User: The target is a HutD family protein from Galactobacter valiniphilus, possibly just one domain of it, and the binder is a 64-residue minibinder.

Target: MEHPAEGRRVLKTFRLLPAQLWANRAGSTTEVIGFEESAPLLAGVAPWRLSVASLEFPAEFSVLPGLERTFTPVGGRVRLSVEGRLHTVGDGEQLRFAGEDVVEITDLDRPCAAVNLMSRRVPGLPRVEARTLGAGEATPSPGPVVWVNLETGMGTFDLLEGPLGAGRALGLFGPA

Starting binder: SFLEKFFKKLKSLNPEEREAFIKQFERKAEAYFPLAEEAIKKGATEEELEELQELFEIEAFIDI

Backbone model:
Amino acid sequence: MEHPAEGRRVLKTFRLLPAQLWANRAGSTTEVIGFEESAPLLAGVAPWRLSVASLEFPAEFSVLPGLERTFTPVGGRVRLSVEGRLHTVGDGEQLRFAGEDVVEITDLDRPCAAVNLMSRRVPGLPRVEARTLGAGEATPSPGPVVWVNLETGMGTFDLLEGPLGAGRALGLFGPA
Amino acid sequence: SFLEKFFKKLKSLNPEEREAFIKQFERKAEAYFPLAEEAIKKGATEEELEELQELFEIEAFIDI
Repeated sequence: MEHPAEGRRVLKTFRLLPAQLWANRAGSTTEVIGFEESAPLLAGVAPWRLSVASLEFPAEFSVLPGLERTFTPVGGRVRLSVEGRLHTVGDGEQLRFAGEDVVEITDLDRPCAAVNLMSRRVPGLPRVEARTLGAGEATPSPGPVVWVNLETGMGTFDLLEGPLGAGRALGLFGPA
Repeated sequence: SFLEKFFKKLKSLNPEEREAFIKQFERKAEAYFPLAEEAIKKGATEEELEELQELFEIEAFIDI
């Protein structure tokens, strides 16, 4: 008998994780998993970190030399300036930029969240991609290392390992 | 320098925020110190130890 749910584990329960307000109070960040904890999950991948920001108002990103960043808004559309060039990023879409870039959120249509991936700029860069799987749909192969749950509810932003059932999630994949 | 960043961060915060920042800093220090110790025992290079320091500083100070 097949037990698809038995292979799925919750690595982090998001609602139990502490949020830290930004100094300017334009939002907060909850670290889902830090560099120090992610290393055992993915051999051969550059050190990486996942966090979720709660976005309230326009704000500047930290400048982080040596990192690659991927920004994924959830529940809203966000406008950003990256080195003076304007981008509009919709719900579940990814915008990638260098940690050295001067980046600011210039406009929000409403308060929303963003899933942020950062990684060291060394060989083995991970990537994130949003996926929506229907009931009974196979997990991608090669599959992601972990998923961030994007379904609204008690489990939103939980970090998951193993097969993703039906639903929407952000997959973290090793290098192509 | 690290000390300049640390005190600049503290000065930007009210008392409740300072307490939260210090707790986060302590949490990250508790995570990274054993990693540095283990790396030293395994013969880590100066570059590898600097990498651990950089990752610690990013996580201790970052807003977004």

What is the site like?

Reply: It spans the target's loops at P18–R25 and A59–L64, helical F35 and E36, and strand residues including E31, R49, M118 and R120. All structures and effects here are computed, and none is confirmed by experiment. Each variant is compared with the running best, initially the starting binder.

User: What does L55F do in the binder's third helix?

Reply: It is predicted to destabilize the complex greatly. Leucine rests against target F35 and R120, whereas the variant has no reliable placement. The ring may be too bulky.

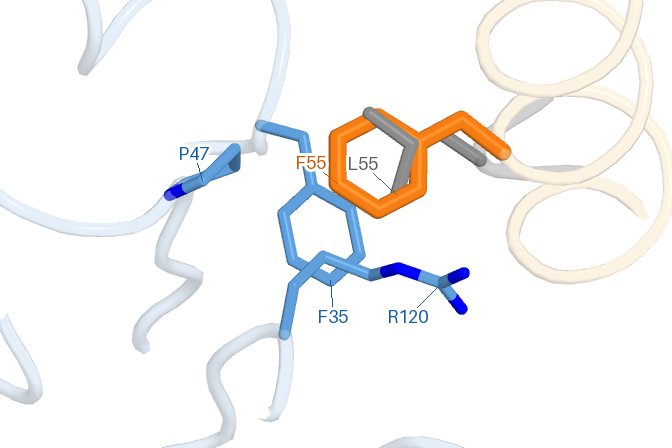
L55F overlaid on the earlier pose near target F35 and R120, with the old side chain gray, the new orange and target residues blue. Only one of the repeated predictions is pictured each time, with dashes for its possible hydrogen bonds; some don't hold up in repeat predictions, and the text doesn't count them.

User: And L55Y?

Reply: Strong destabilization is predicted again, with no dependable pose. Adding a hydroxyl apparently does nothing to help a ring fit beside target F35.

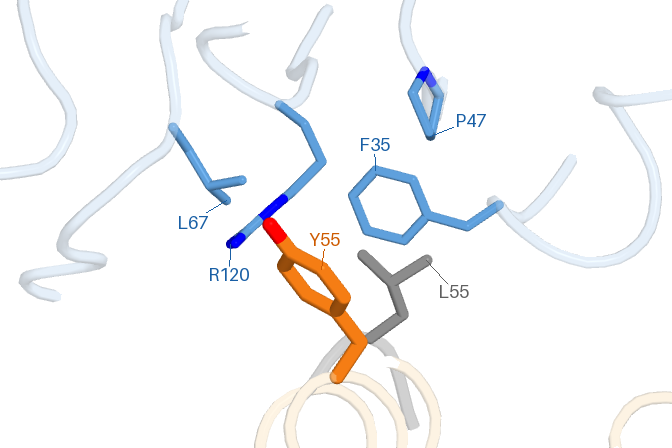
L55Y overlaid on the earlier pose near target F35, L67 and R120.

User: What about Q24S+L35Y+E59L?

Reply: Together they are predicted to destabilize the complex severely. Originally, binder Q24 grazes target Q20, L35 touches target E36, and E59 bonds to target R49 and the F35 backbone. Leucine cannot make those bonds, but the pose is uncertain and no single substitution can be blamed.

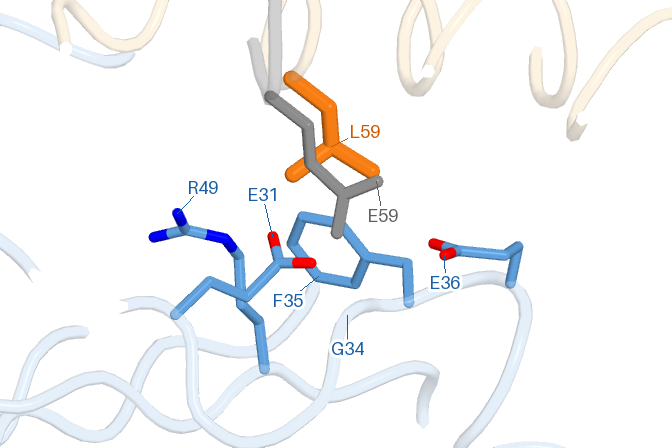
E59L overlaid on the earlier pose near target F35, E36 and R49.

User: How does L55V fare?

Reply: It is predicted to destabilize the complex sharply, leaving no trustworthy pose. Since smaller and larger side chains both fare poorly, the spot by target F35 and R120 probably needs leucine's particular shape.

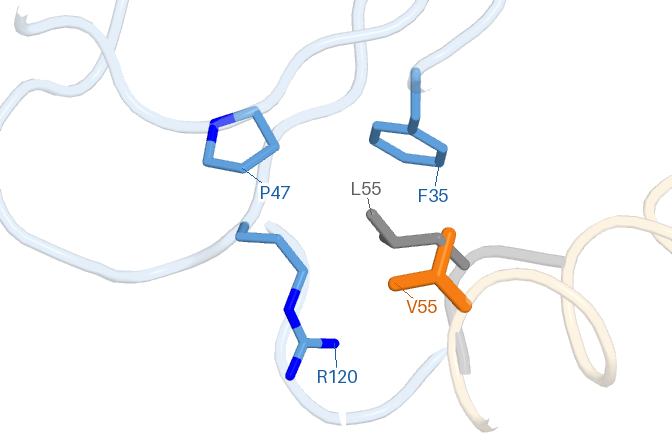
L55V overlaid on the earlier pose near target F35 and R120.

User: What happens with D63P, in the binder's tail?

Reply: The prediction is a large destabilization. Binder D63 hydrogen-bonds through its backbone to target W22 and T29, and also bonds to the target A23 backbone. Proline lacks an amide hydrogen and restricts the chain, which may explain why no convincing pose emerges.

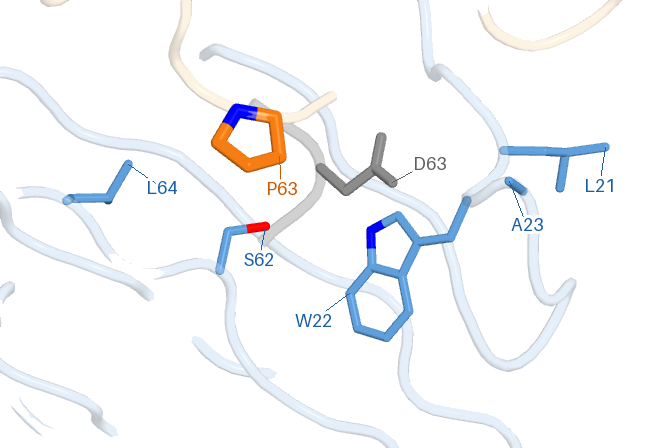
D63P near target W22 and A23.

User: And E51H, in the third helix?

Reply: Predicted stability is essentially unchanged. Histidine replaces the salt bridge to target R120 with a hydrogen bond, and binder E54 loses its own bridge to that arginine. Those charge pairs seem dispensable, though the running best keeps E51.

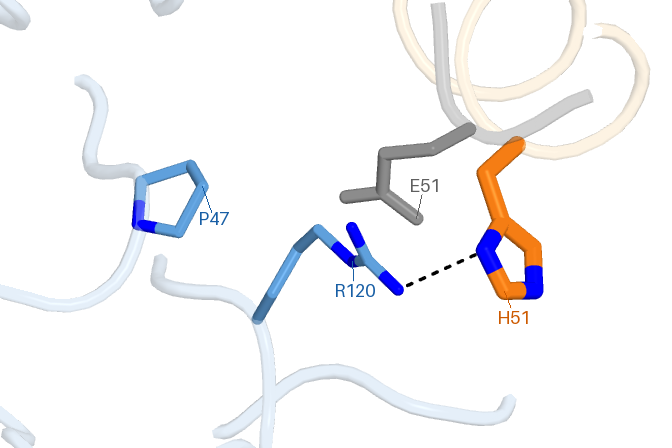
E51H near target R120.

User: What does E59D+I62T+D63E do?

Reply: It is predicted to destabilize the complex. The binder sits differently: residue 59 leaves target F35 and R49 for A23, residue 62 leaves target L64 and M118 for Q20 and W22, and E63 takes over the R49 salt bridge. The individual effects cannot be separated.

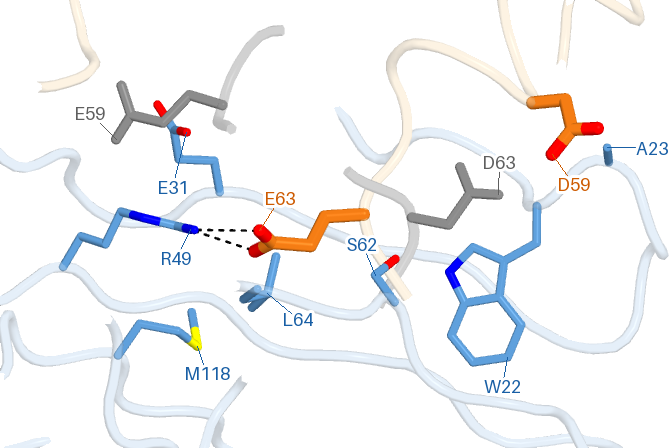
D63E and E59D near target W22, A23 and R49.

User: What about Y32L, in the second helix?

Reply: The complex is predicted to be about as stable as before. Tyrosine leans on target E36, while leucine makes no consistent contact, and binder E59 loses its bridge to target R49. Neither interaction appears essential here. The running best retains Y32.

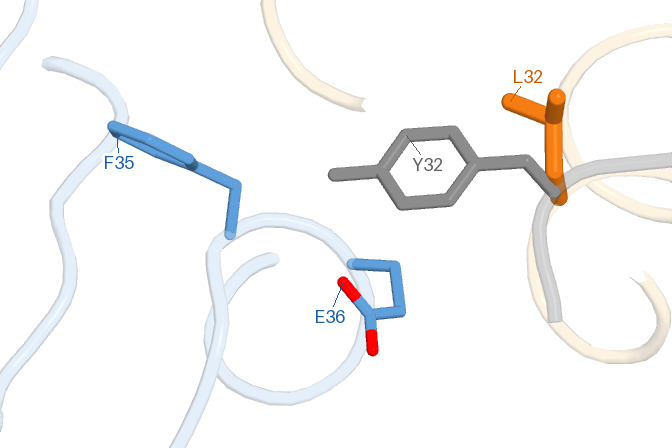
Y32L near target F35 and E36.

User: And I62S, in the tail?

Reply: This substitution is predicted to stabilize the complex and enters the running best. Isoleucine lies against target L64 and M118, whereas serine only brushes target S62 and L64. Binder K9 gains a hydrogen bond to the target L21 backbone, but bonds to target R49, R69 and R120 disappear. The contacts do not readily explain the gain.

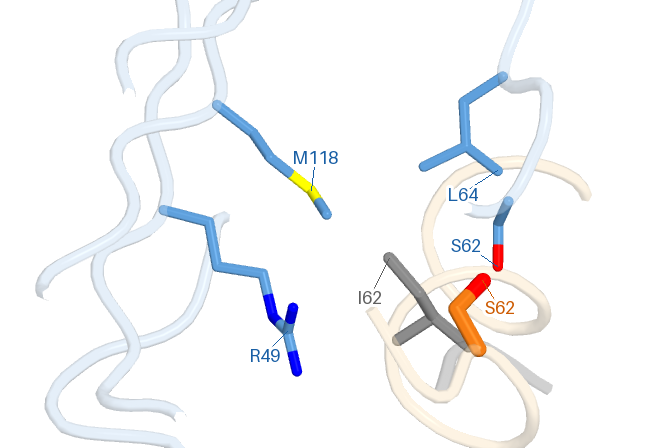
I62S near target S62, L64 and M118.

User: What does I64L do at the binder's C-terminus?

Reply: It is predicted to stabilize the complex further, so it joins I62S in the running best. Leucine keeps the contacts with target W22 and F61 and the backbone bonds to target S62, and also reaches target A59. Binder S62 picks up a backbone bond to target T29 as D63 loses its W22 and T29 contacts. Leucine's branching may suit this aromatic patch better.

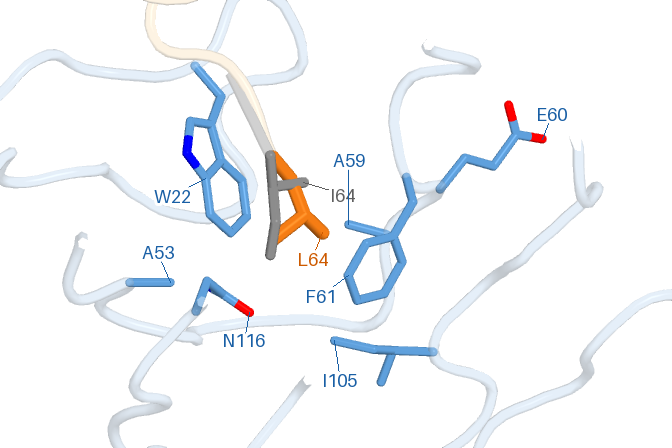
I64L near target W22, A59 and F61.

User: How about L13F+F21Y+R27Q?

Reply: The trio is predicted to stabilize the complex, and all three are carried forward. In the loop after the first helix, L13 skims target L21 and R25, while F13 settles against target L21 and A23. In the second helix, Y21 meets target Q20 more fully, Q27 gives up a faint contact with target P18, and Q24 gains hydrogen bonds to target A19 and Q20. Closer coverage of this target loop probably helps, but no one substitution earns the credit.

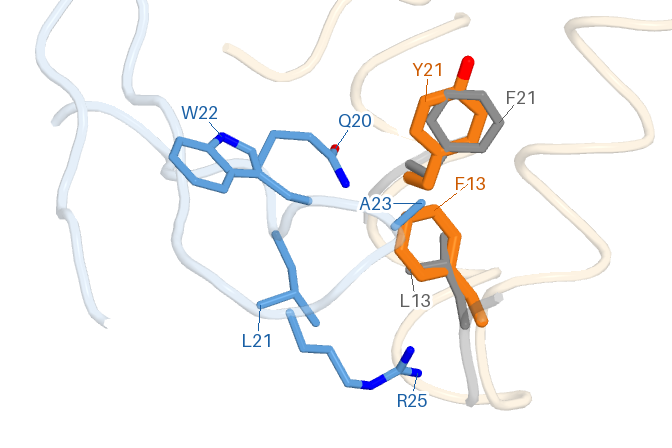
L13F and F21Y near target Q20, L21 and A23.

User: What about E17K, in the second helix?

Reply: The charge reversal is predicted to destabilize the complex. Glutamate forms a salt bridge with target R25, whereas lysine puts a positive charge beside it. Repulsion plausibly also explains why binder S12 and F13 lose contacts with that loop.

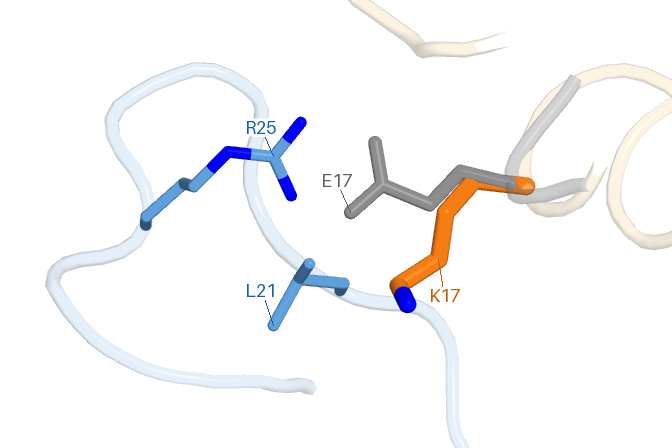
E17K near target L21 and R25.

User: And K28H+Y32L+L55Y?

Reply: Major destabilization is predicted, with no credible pose. The substitutions replace the binder's K28, which bridges target E31 and E36, its Y32, now hydrogen-bonded to E36, and its L55, beside target F35. L55Y alone was similarly damaging earlier, so it may suffice as an explanation.

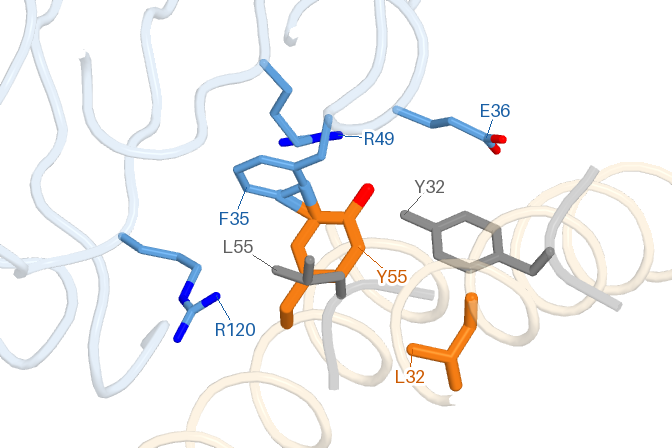
L55Y and Y32L near target F35, E36 and R120.

User: What does D63M do?

Reply: It is predicted to destabilize the complex. Methionine preserves the backbone bonds to target W22 and T29, which D63 again makes in the running best, but loses the bond to the target A23 backbone. Binder F13 also slips off target L21 and A23, suggesting that aspartate helps hold this region together.

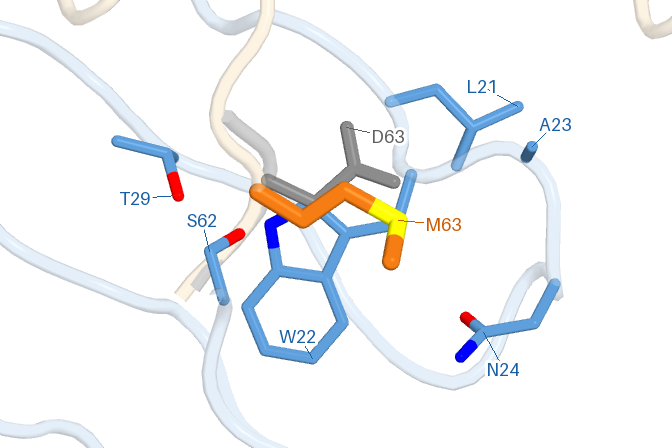
D63M near target W22, A23 and T29.

User: And D63V?

Reply: Valine is predicted to destabilize the complex greatly. It still touches target W22 and bonds to T29, but the hydrogen bonds to target W22 and A23 vanish, as do binder F13's contacts. Like proline and methionine, it lacks the carboxylate that probably secures A23.

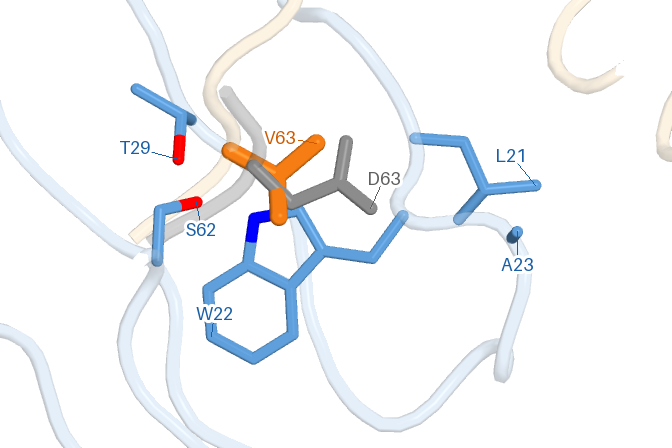
D63V near target W22, A23 and T29.

User: What happens with Y21F+Y32R+S62Y?

Reply: This variant is predicted to destabilize the complex substantially. Binder F21 still touches target Q20, R32 forms a salt bridge with target E36, and Y62 contacts target S62 and L64. However, binder Q24 loses target Q20, and K28 loses its bridge to target E31. Bulk at binder position 62 or the missing hydroxyl at 21 could contribute, but neither is isolated.

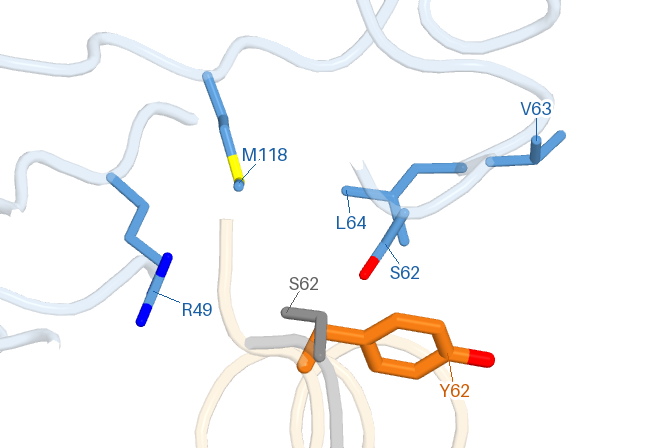
S62Y near target S62, L64 and M118.

User: What about Q24R, in the second helix?

Reply: No appreciable change in stability is predicted. Arginine reproduces glutamine's contacts with target P18 and Q20 and its hydrogen bonds to A19 and Q20, so either long polar side chain seems to serve. The running best keeps Q24.

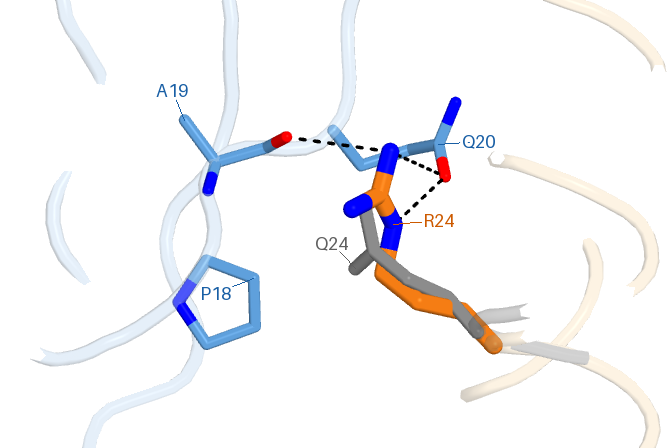
Q24R near target P18, A19 and Q20.

User: Which design comes out best overall?

Reply: The one carrying L13F+F21Y+R27Q+I62S+I64L. It is predicted to form a far more stable complex than the starting binder, with a confidently modelled interface.

Its sequence is: SFLEKFFKKLKSFNPEEREAYIKQFEQKAEAYFPLAEEAIKKGATEEELEELQELFEIEAFSDL

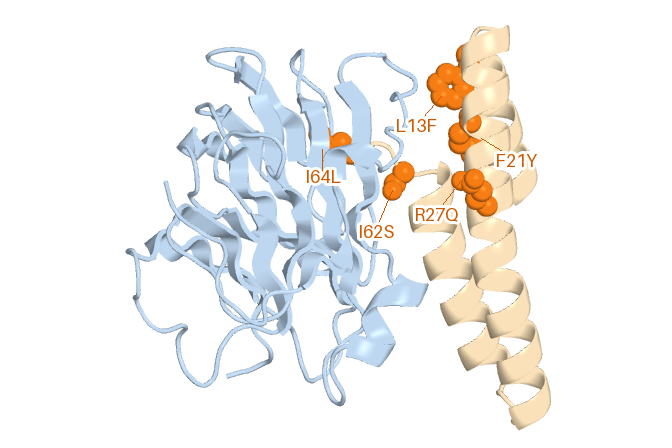
The whole final complex, with the target pale blue, the binder pale orange and side chains that differ from the start as orange spheres.

User: So what does this target want from a binder?

Reply: The predictions favor leucine at binder position 55, against target F35 and R120, and aspartate at 63, beside target W22 and A23. They favor serine over isoleucine at 62, leucine at 64 against target W22 and F61, and glutamate at 17 opposite target R25.

Binder F13 and Y21, favored as a group with Q27, cover the target's P18–A23 stretch alongside a long hydrogen-bonding side chain at 24. Binder K28, I58 and E59 also carry contacts, though none is tested alone, while positions 32 and 51 tolerate the single substitutions tried.

The predictions argue against aromatic rings or valine at binder position 55, proline or hydrophobic side chains at 63, and a positive charge at 17.